Designing a Minibinder for PurS

A binder for this site must fit a surface of helices and loops where nonpolar side chains lie among polar groups and exposed backbone. Covering such a surface displaces water, and the new contacts must repay that cost. The target is bacterial PurS, a subunit of phosphoribosylformylglycinamidine synthase. All structures and binding outcomes here are computed predictions, and none comes from an assay.

Target sequence: MKAIVNIYLKEGVLDPQGKAVHHALQQLGFRNVEDVRVGKQIVLQLSGTMSEEEAKKEVEQMCEKLLANTVIEDYDIEIVR

Starting minibinder, 71 residues: SGRLRRIVRNFLIAYKKLNRNGDQKEMEEGFDDLENYADEVGDEEILLKLSFEVPDATDEELDELIEELRN

A model of the two together, with the target as the first chain:
Amino acid sequence: MKAIVNIYLKEGVLDPQGKAVHHALQQLGFRNVEDVRVGKQIVLQLSGTMSEEEAKKEVEQMCEKLLANTVIEDYDIEIVR
Amino acid sequence: SGRLRRIVRNFLIAYKKLNRNGDQKEMEEGFDDLENYADEVGDEEILLKLSFEVPDATDEELDELIEELRN
Repeated sequence: MKAIVNIYLKEGVLDPQGKAVHHALQQLGFRNVEDVRVGKQIVLQLSGTMSEEEAKKEVEQMCEKLLANTVIEDYDIEIVR
Repeated sequence: SGRLRRIVRNFLIAYKKLNRNGDQKEMEEGFDDLENYADEVGDEEILLKLSFEVPDATDEELDELIEELRN
């Protein structure tokens, strides 16, 4: 069992990584790119002894306590068998 | 250079404020200063490098760098 966690900045929050990539793309001549947002994906390998409901609740706690900075980030969780 | 050290230090301080409480005014200014410096010296790599490395740093690592860049 695994959990796929997508973590990304909340709408309207300044993204220094995205701004730097956007600037670099424009310098390279890709000037039709209007904005860049950079997120991360965390893949967790989980024990197969939990139900999907239990796994999702536990991964939500991991996100709230550690994996995401909920002041500036949102996240999505997908449990995959 | 002393200018680069000040720009980098301010960028780190601004990122901590963004990360802690969502206060992004100083981050906008810090990014603009770093971008202007990178454009003036023709060094795009410094902008990319700092913008990717700083968000990956722990608070302890940021605090150490901020102190190292004082003066």

Each design is made from, and compared with, the best design so far, called the parent. Residues belong to the binder unless marked as the target's.

1. Q: What happens with E35G, E44D, L47K and L48V together? A: They are predicted to impair binding severely. In the parent, E35 on helix 2 and E44 and L47 on helix 3 surround target H23, while L48 covers target A20 and A24. Shortening or charging these side chains plausibly undoes that fit, but the variant cannot be placed reliably, so its contacts are unknown.

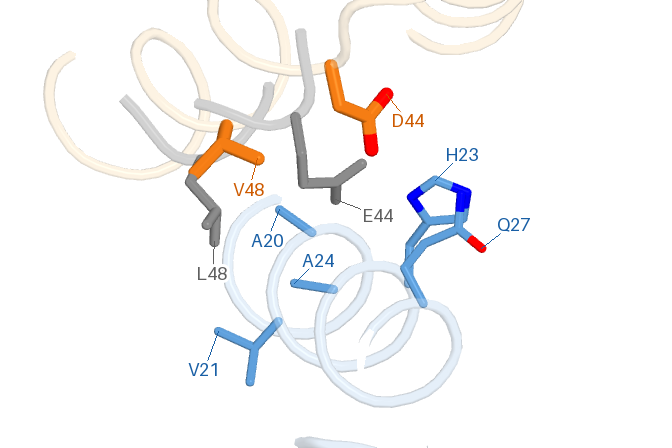
E44D and L48V near target A20, H23 and A24, with old side chains gray, new ones orange and target residues blue. These views use one predicted model apiece and draw its polar contacts as dashes; some don't hold up in repeat predictions, and the text doesn't count them.

2. Q: How do N19T and M27F fare? A: The calculation disfavors them. On helix 1, T19 keeps the backbone hydrogen bond to target N69 but loses the side-chain one. On helix 2, F27 reaches target L14 as well as P16, while Q24 stops packing against target L14 and F31 leaves target A20. The ring may displace its neighbors.

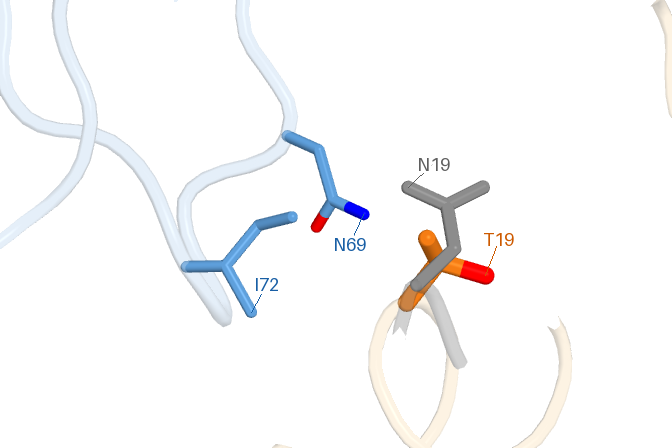
N19T beside target N69 and I72.

3. Q: What follows from N19I with L48E? A: Predicted binding diminishes sharply, and no dependable bound arrangement emerges. Isoleucine cannot make N19's side-chain hydrogen bond to target N69, and glutamate brings charge to where leucine covers target A20 and A24. Either change could be responsible.

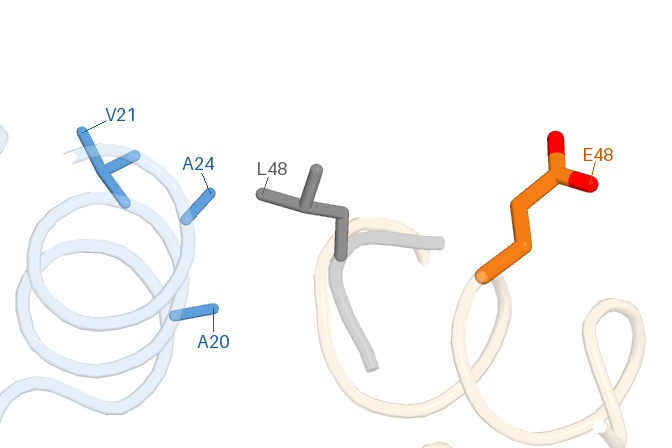
L48E laid onto the parent's pose, near target A20, V21 and A24.

4. Q: What do L18F and E44I do? A: Predicted binding is essentially unchanged, so the parent stays. F18 rests against target V13 and I72, which leucine only grazes. I44 still meets target H23 and A24 but gives up its hydrogen bond to the histidine, while E35 gains one. These changes may cancel.

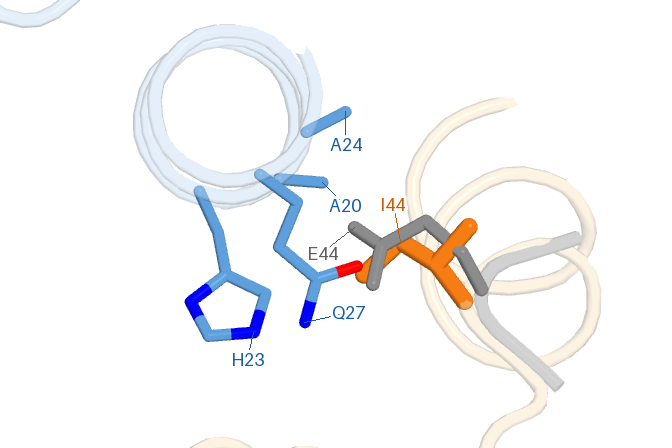
E44I among target A20, H23, A24 and Q27.

5. Q: How does N21T with S51A compare? A: This pair is predicted to improve binding, and the design becomes the parent. Position 21 still skims target V71, and position 51 on helix 3 still meets target P16. E44 gains contact with target Q27, while N19 loses its side-chain bond to target N69. Alanine may suit the nonpolar proline ring better than serine, though neither mutation is tested alone.

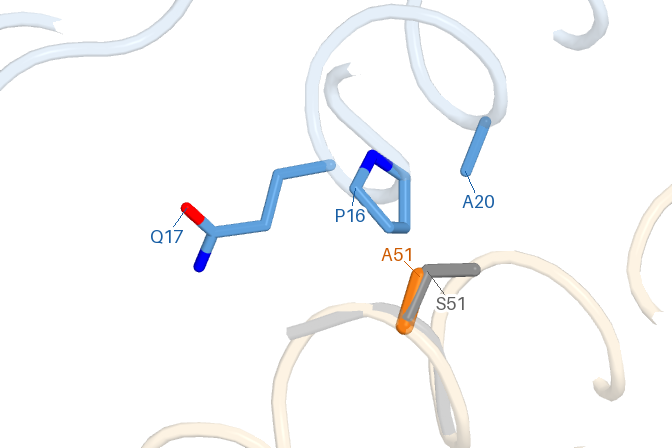
S51A beside target P16, Q17 and A20.

6. Q: What is the effect of E28V and L50Y? A: The calculation favors them, and both carry forward. V28 on helix 2 replaces a charged group against target L14, plausibly a better hydrophobic match. Position 50 has no lasting target contact before or after. Y15 gains packing with target P16, and L18 with target V13 and I72, although Q24, F31 and L48 each lose some.

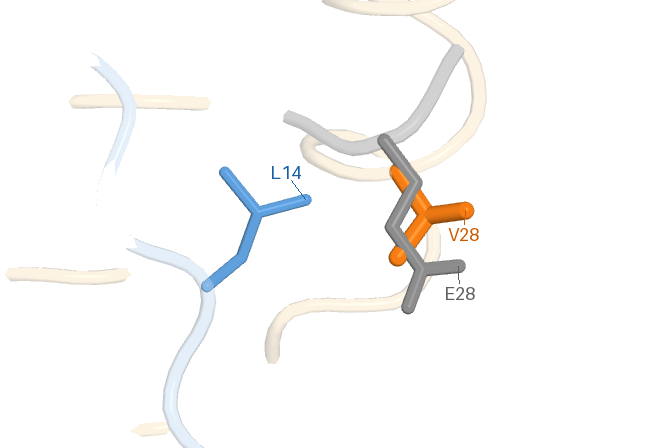
E28V next to target L14.

7. Q: What comes of L12A, N19R, E44I and E53I? A: They are predicted to boost binding greatly, giving a new parent. I44 trades hydrogen bonds for packing across target H23, A24 and Q27. E35 now bonds to target H23, and L47 and L48 reach target A20. R19 retains the backbone bond to target N69, while positions 12 and 53 still lack stable target contacts. E44I also appears in the neutral design 4, so it cannot take sole credit.

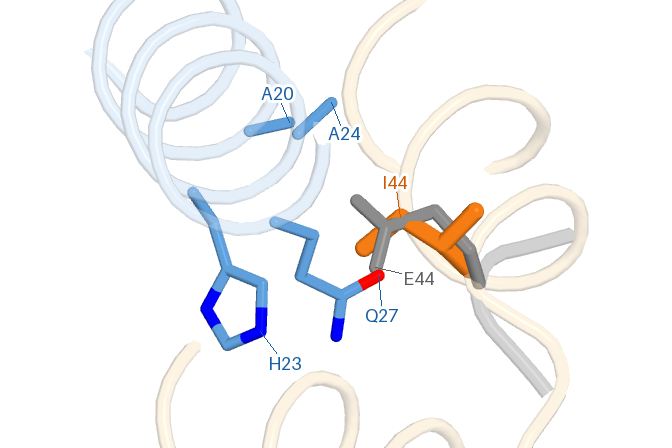
E44I with target A20, H23, A24 and Q27.

8. Q: Do D39N and L47E change the prediction? A: Hardly, and neither is kept. N39 on helix 2 loses aspartate's hydrogen bond to target H23, but E47 supplies one while still touching target A20. F31 also gains contact with that histidine, so the new interactions may offset the loss.

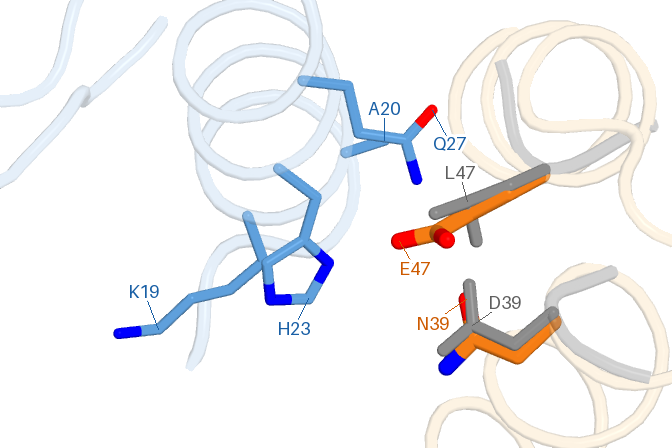
L47E and D39N around target A20, H23 and Q27.

9. Q: What about R19Q with M27F? A: The pair is predicted to diminish binding. Q19 preserves the backbone bond to target N69, and F27 covers target L14 and P16 as methionine does. These local contacts do not explain the decline, although F52 loses a backbone hydrogen bond to target Q17.

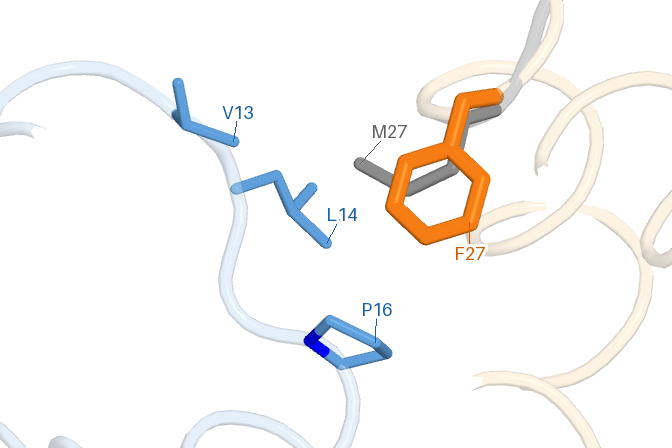
M27F near target V13, L14 and P16.

10. Q: How do R20E and V28R perform? A: They are strongly disfavored by the calculation. Position 20 only brushes target V71 either way. R28 still lies against target L14, but F31 loses contact with that leucine. A bulky, charged side chain probably suits this nonpolar spot poorly, though the charge reversal at 20 may contribute.

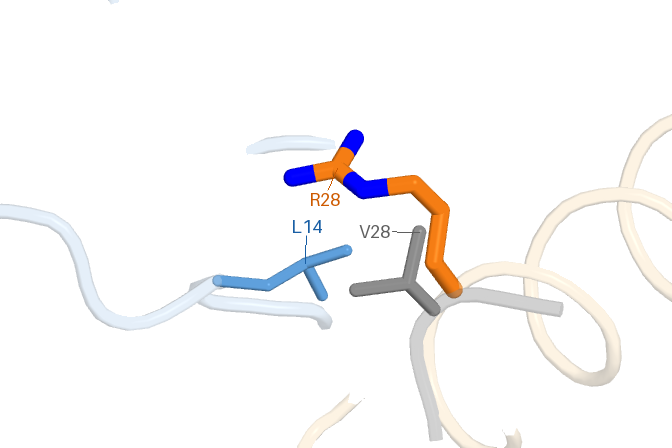
V28R beside target L14.

11. Q: What results from L47G and D56L? A: A large impairment of binding is predicted. Glycine gives up L47's packing against target A20 and H23, and E35 and I44 also lose hold of that histidine. On helix 3, L56 cannot reproduce aspartate's hydrogen bond to target Q17. Glycine may also destabilize the helix.

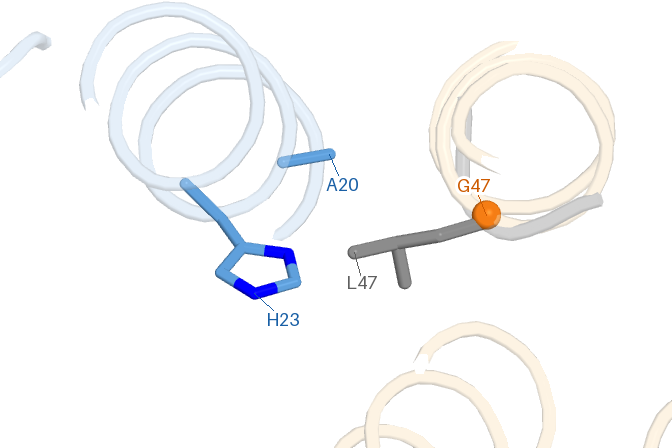
L47G near target A20 and H23.

12. Q: What happens with V28L, F31H, E35K and L48F? A: The calculation heavily disfavors this design. L28 stays against target L14, but H31 leaves it and bonds to the backbone of target P16. K35 loses glutamate's hydrogen bond to target H23, and F48 exchanges target A20 for V21. I44 and A51 also lose packing, so no single cause stands out.

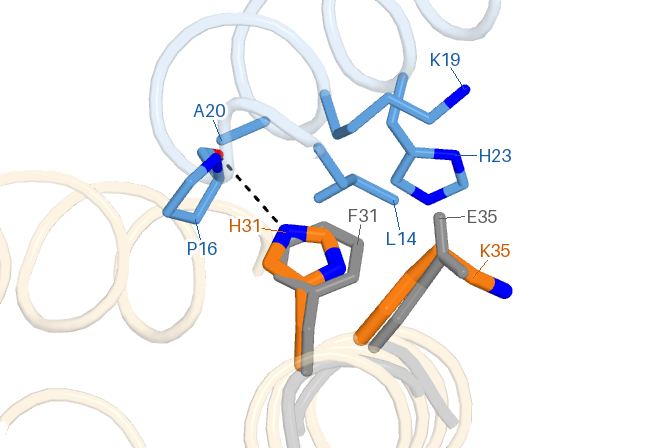
F31H and E35K with target L14, P16, K19 and H23.

13. Q: How does F11M with F52L fare? A: These mutations are predicted to diminish binding greatly. M11 on helix 1 loses phenylalanine's contact with target P16. L52 still touches target Q17 but loses the backbone bond to it and no longer reaches target V21. Both replacements are hydrophobic, which suggests that ring shape and reach matter at one or both positions.

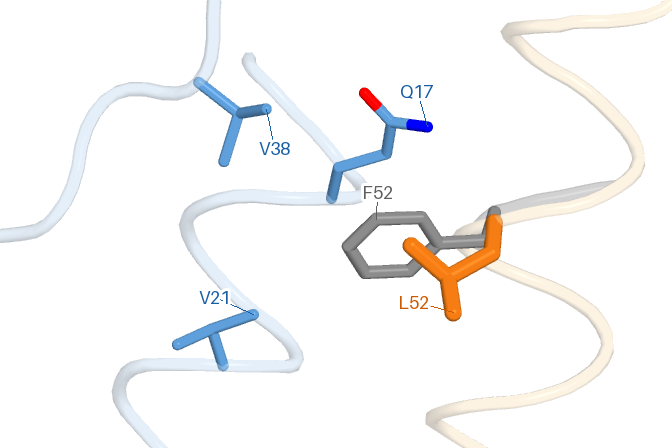
F52L near target Q17, V21 and V38.

14. Q: What do D39N and D56A do together? A: They are predicted to impair binding. Here N39 keeps the hydrogen bond to target H23, whereas A56 loses the one to target Q17. Since design 8 tolerates D39N, D56A is the likelier cause, consistent with design 11.

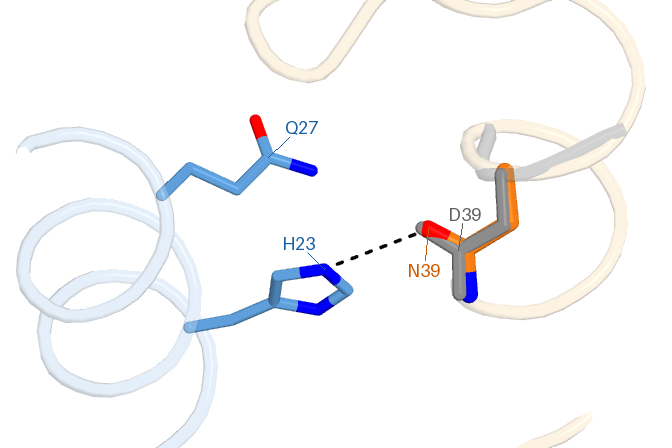
D39N beside target H23 and Q27.

15. Q: What is the effect of Y15F, D39Q, L48F and F52Q? A: The set is disfavored by the calculation. F15 only grazes target P16, Q39 lets go of target H23, and Q52 loses target V21 and the backbone bond to target Q17. F48 shifts from target A24 to V21, while I44 and P55 shed contacts. The cost may be spread across these changes.

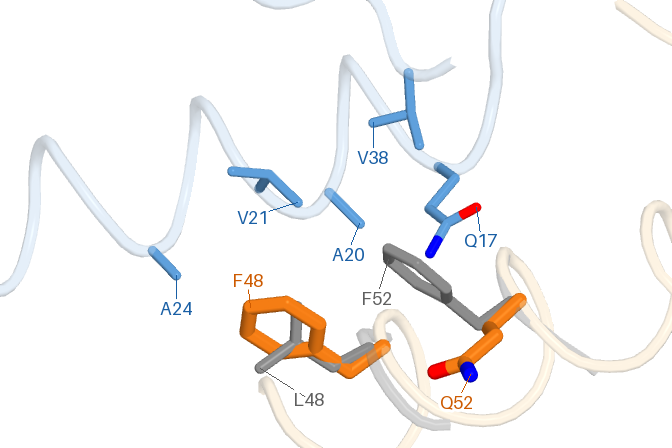
L48F and F52Q among target Q17, A20, V21 and A24.

16. Q: How do Q24I and E35H compare with the parent? A: Binding is predicted to diminish. I24 on helix 2 still touches target V13 but cannot make glutamine's hydrogen bonds to the backbone of target G12 and L14. H35 loses the bond to target H23 and scarcely reaches it. Either polar loss could explain the result.

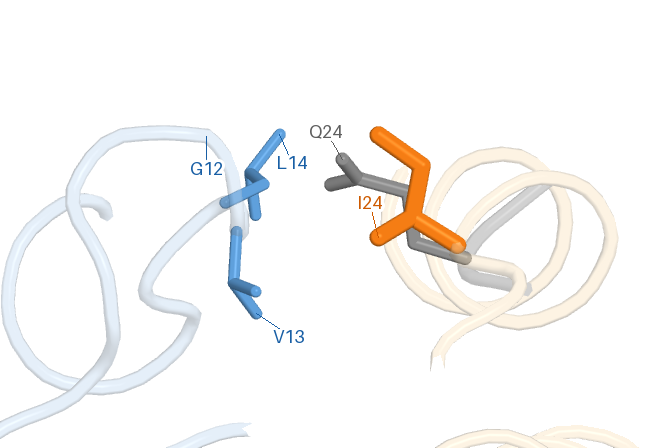
Q24I beside target G12, V13 and L14.

Design 7 is the best overall, with predicted binding far better than the start and a confidently modelled interface. It carries L12A, N19R, N21T, E28V, E44I, L50Y, S51A and E53I.

Final sequence: SGRLRRIVRNFAIAYKKLRRTGDQKEMVEGFDDLENYADEVGDIEILLKYAFIVPDATDEELDELIEELRN

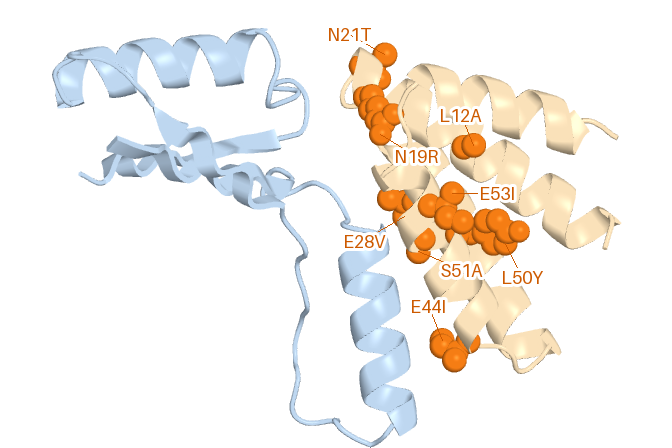
The final complex, with the target pale blue, the binder pale orange and side chains that differ from the start as orange spheres.

The predictions favor a hydrophobic core with well-placed hydrogen bonds around it, although grouped mutations leave individual roles as inferences. F11, Y15, M27, V28, F31, the small A51 and P55 cover the patch at target L14 and P16, and L18 meets target V13 and I72. Aliphatic I44, L47 and L48 lie along the target helix from A20 to Q27, and aromatic F52 spans target Q17 and V21.

The favored polar partners are glutamine at 24 for the backbone of target G12 and L14, carboxylates at 35 and 39 for target H23, and aspartate at 56 for target Q17. Position 39 may tolerate asparagine, and R19 holds target N69 through a backbone bond. The predictions argue against charge at 28 or 48, glycine at 35 or 47, phenylalanine at 27 or 48, replacing the phenylalanines at 11, 31 and 52, and removing the hydrogen bonds from 24, 35 or 56.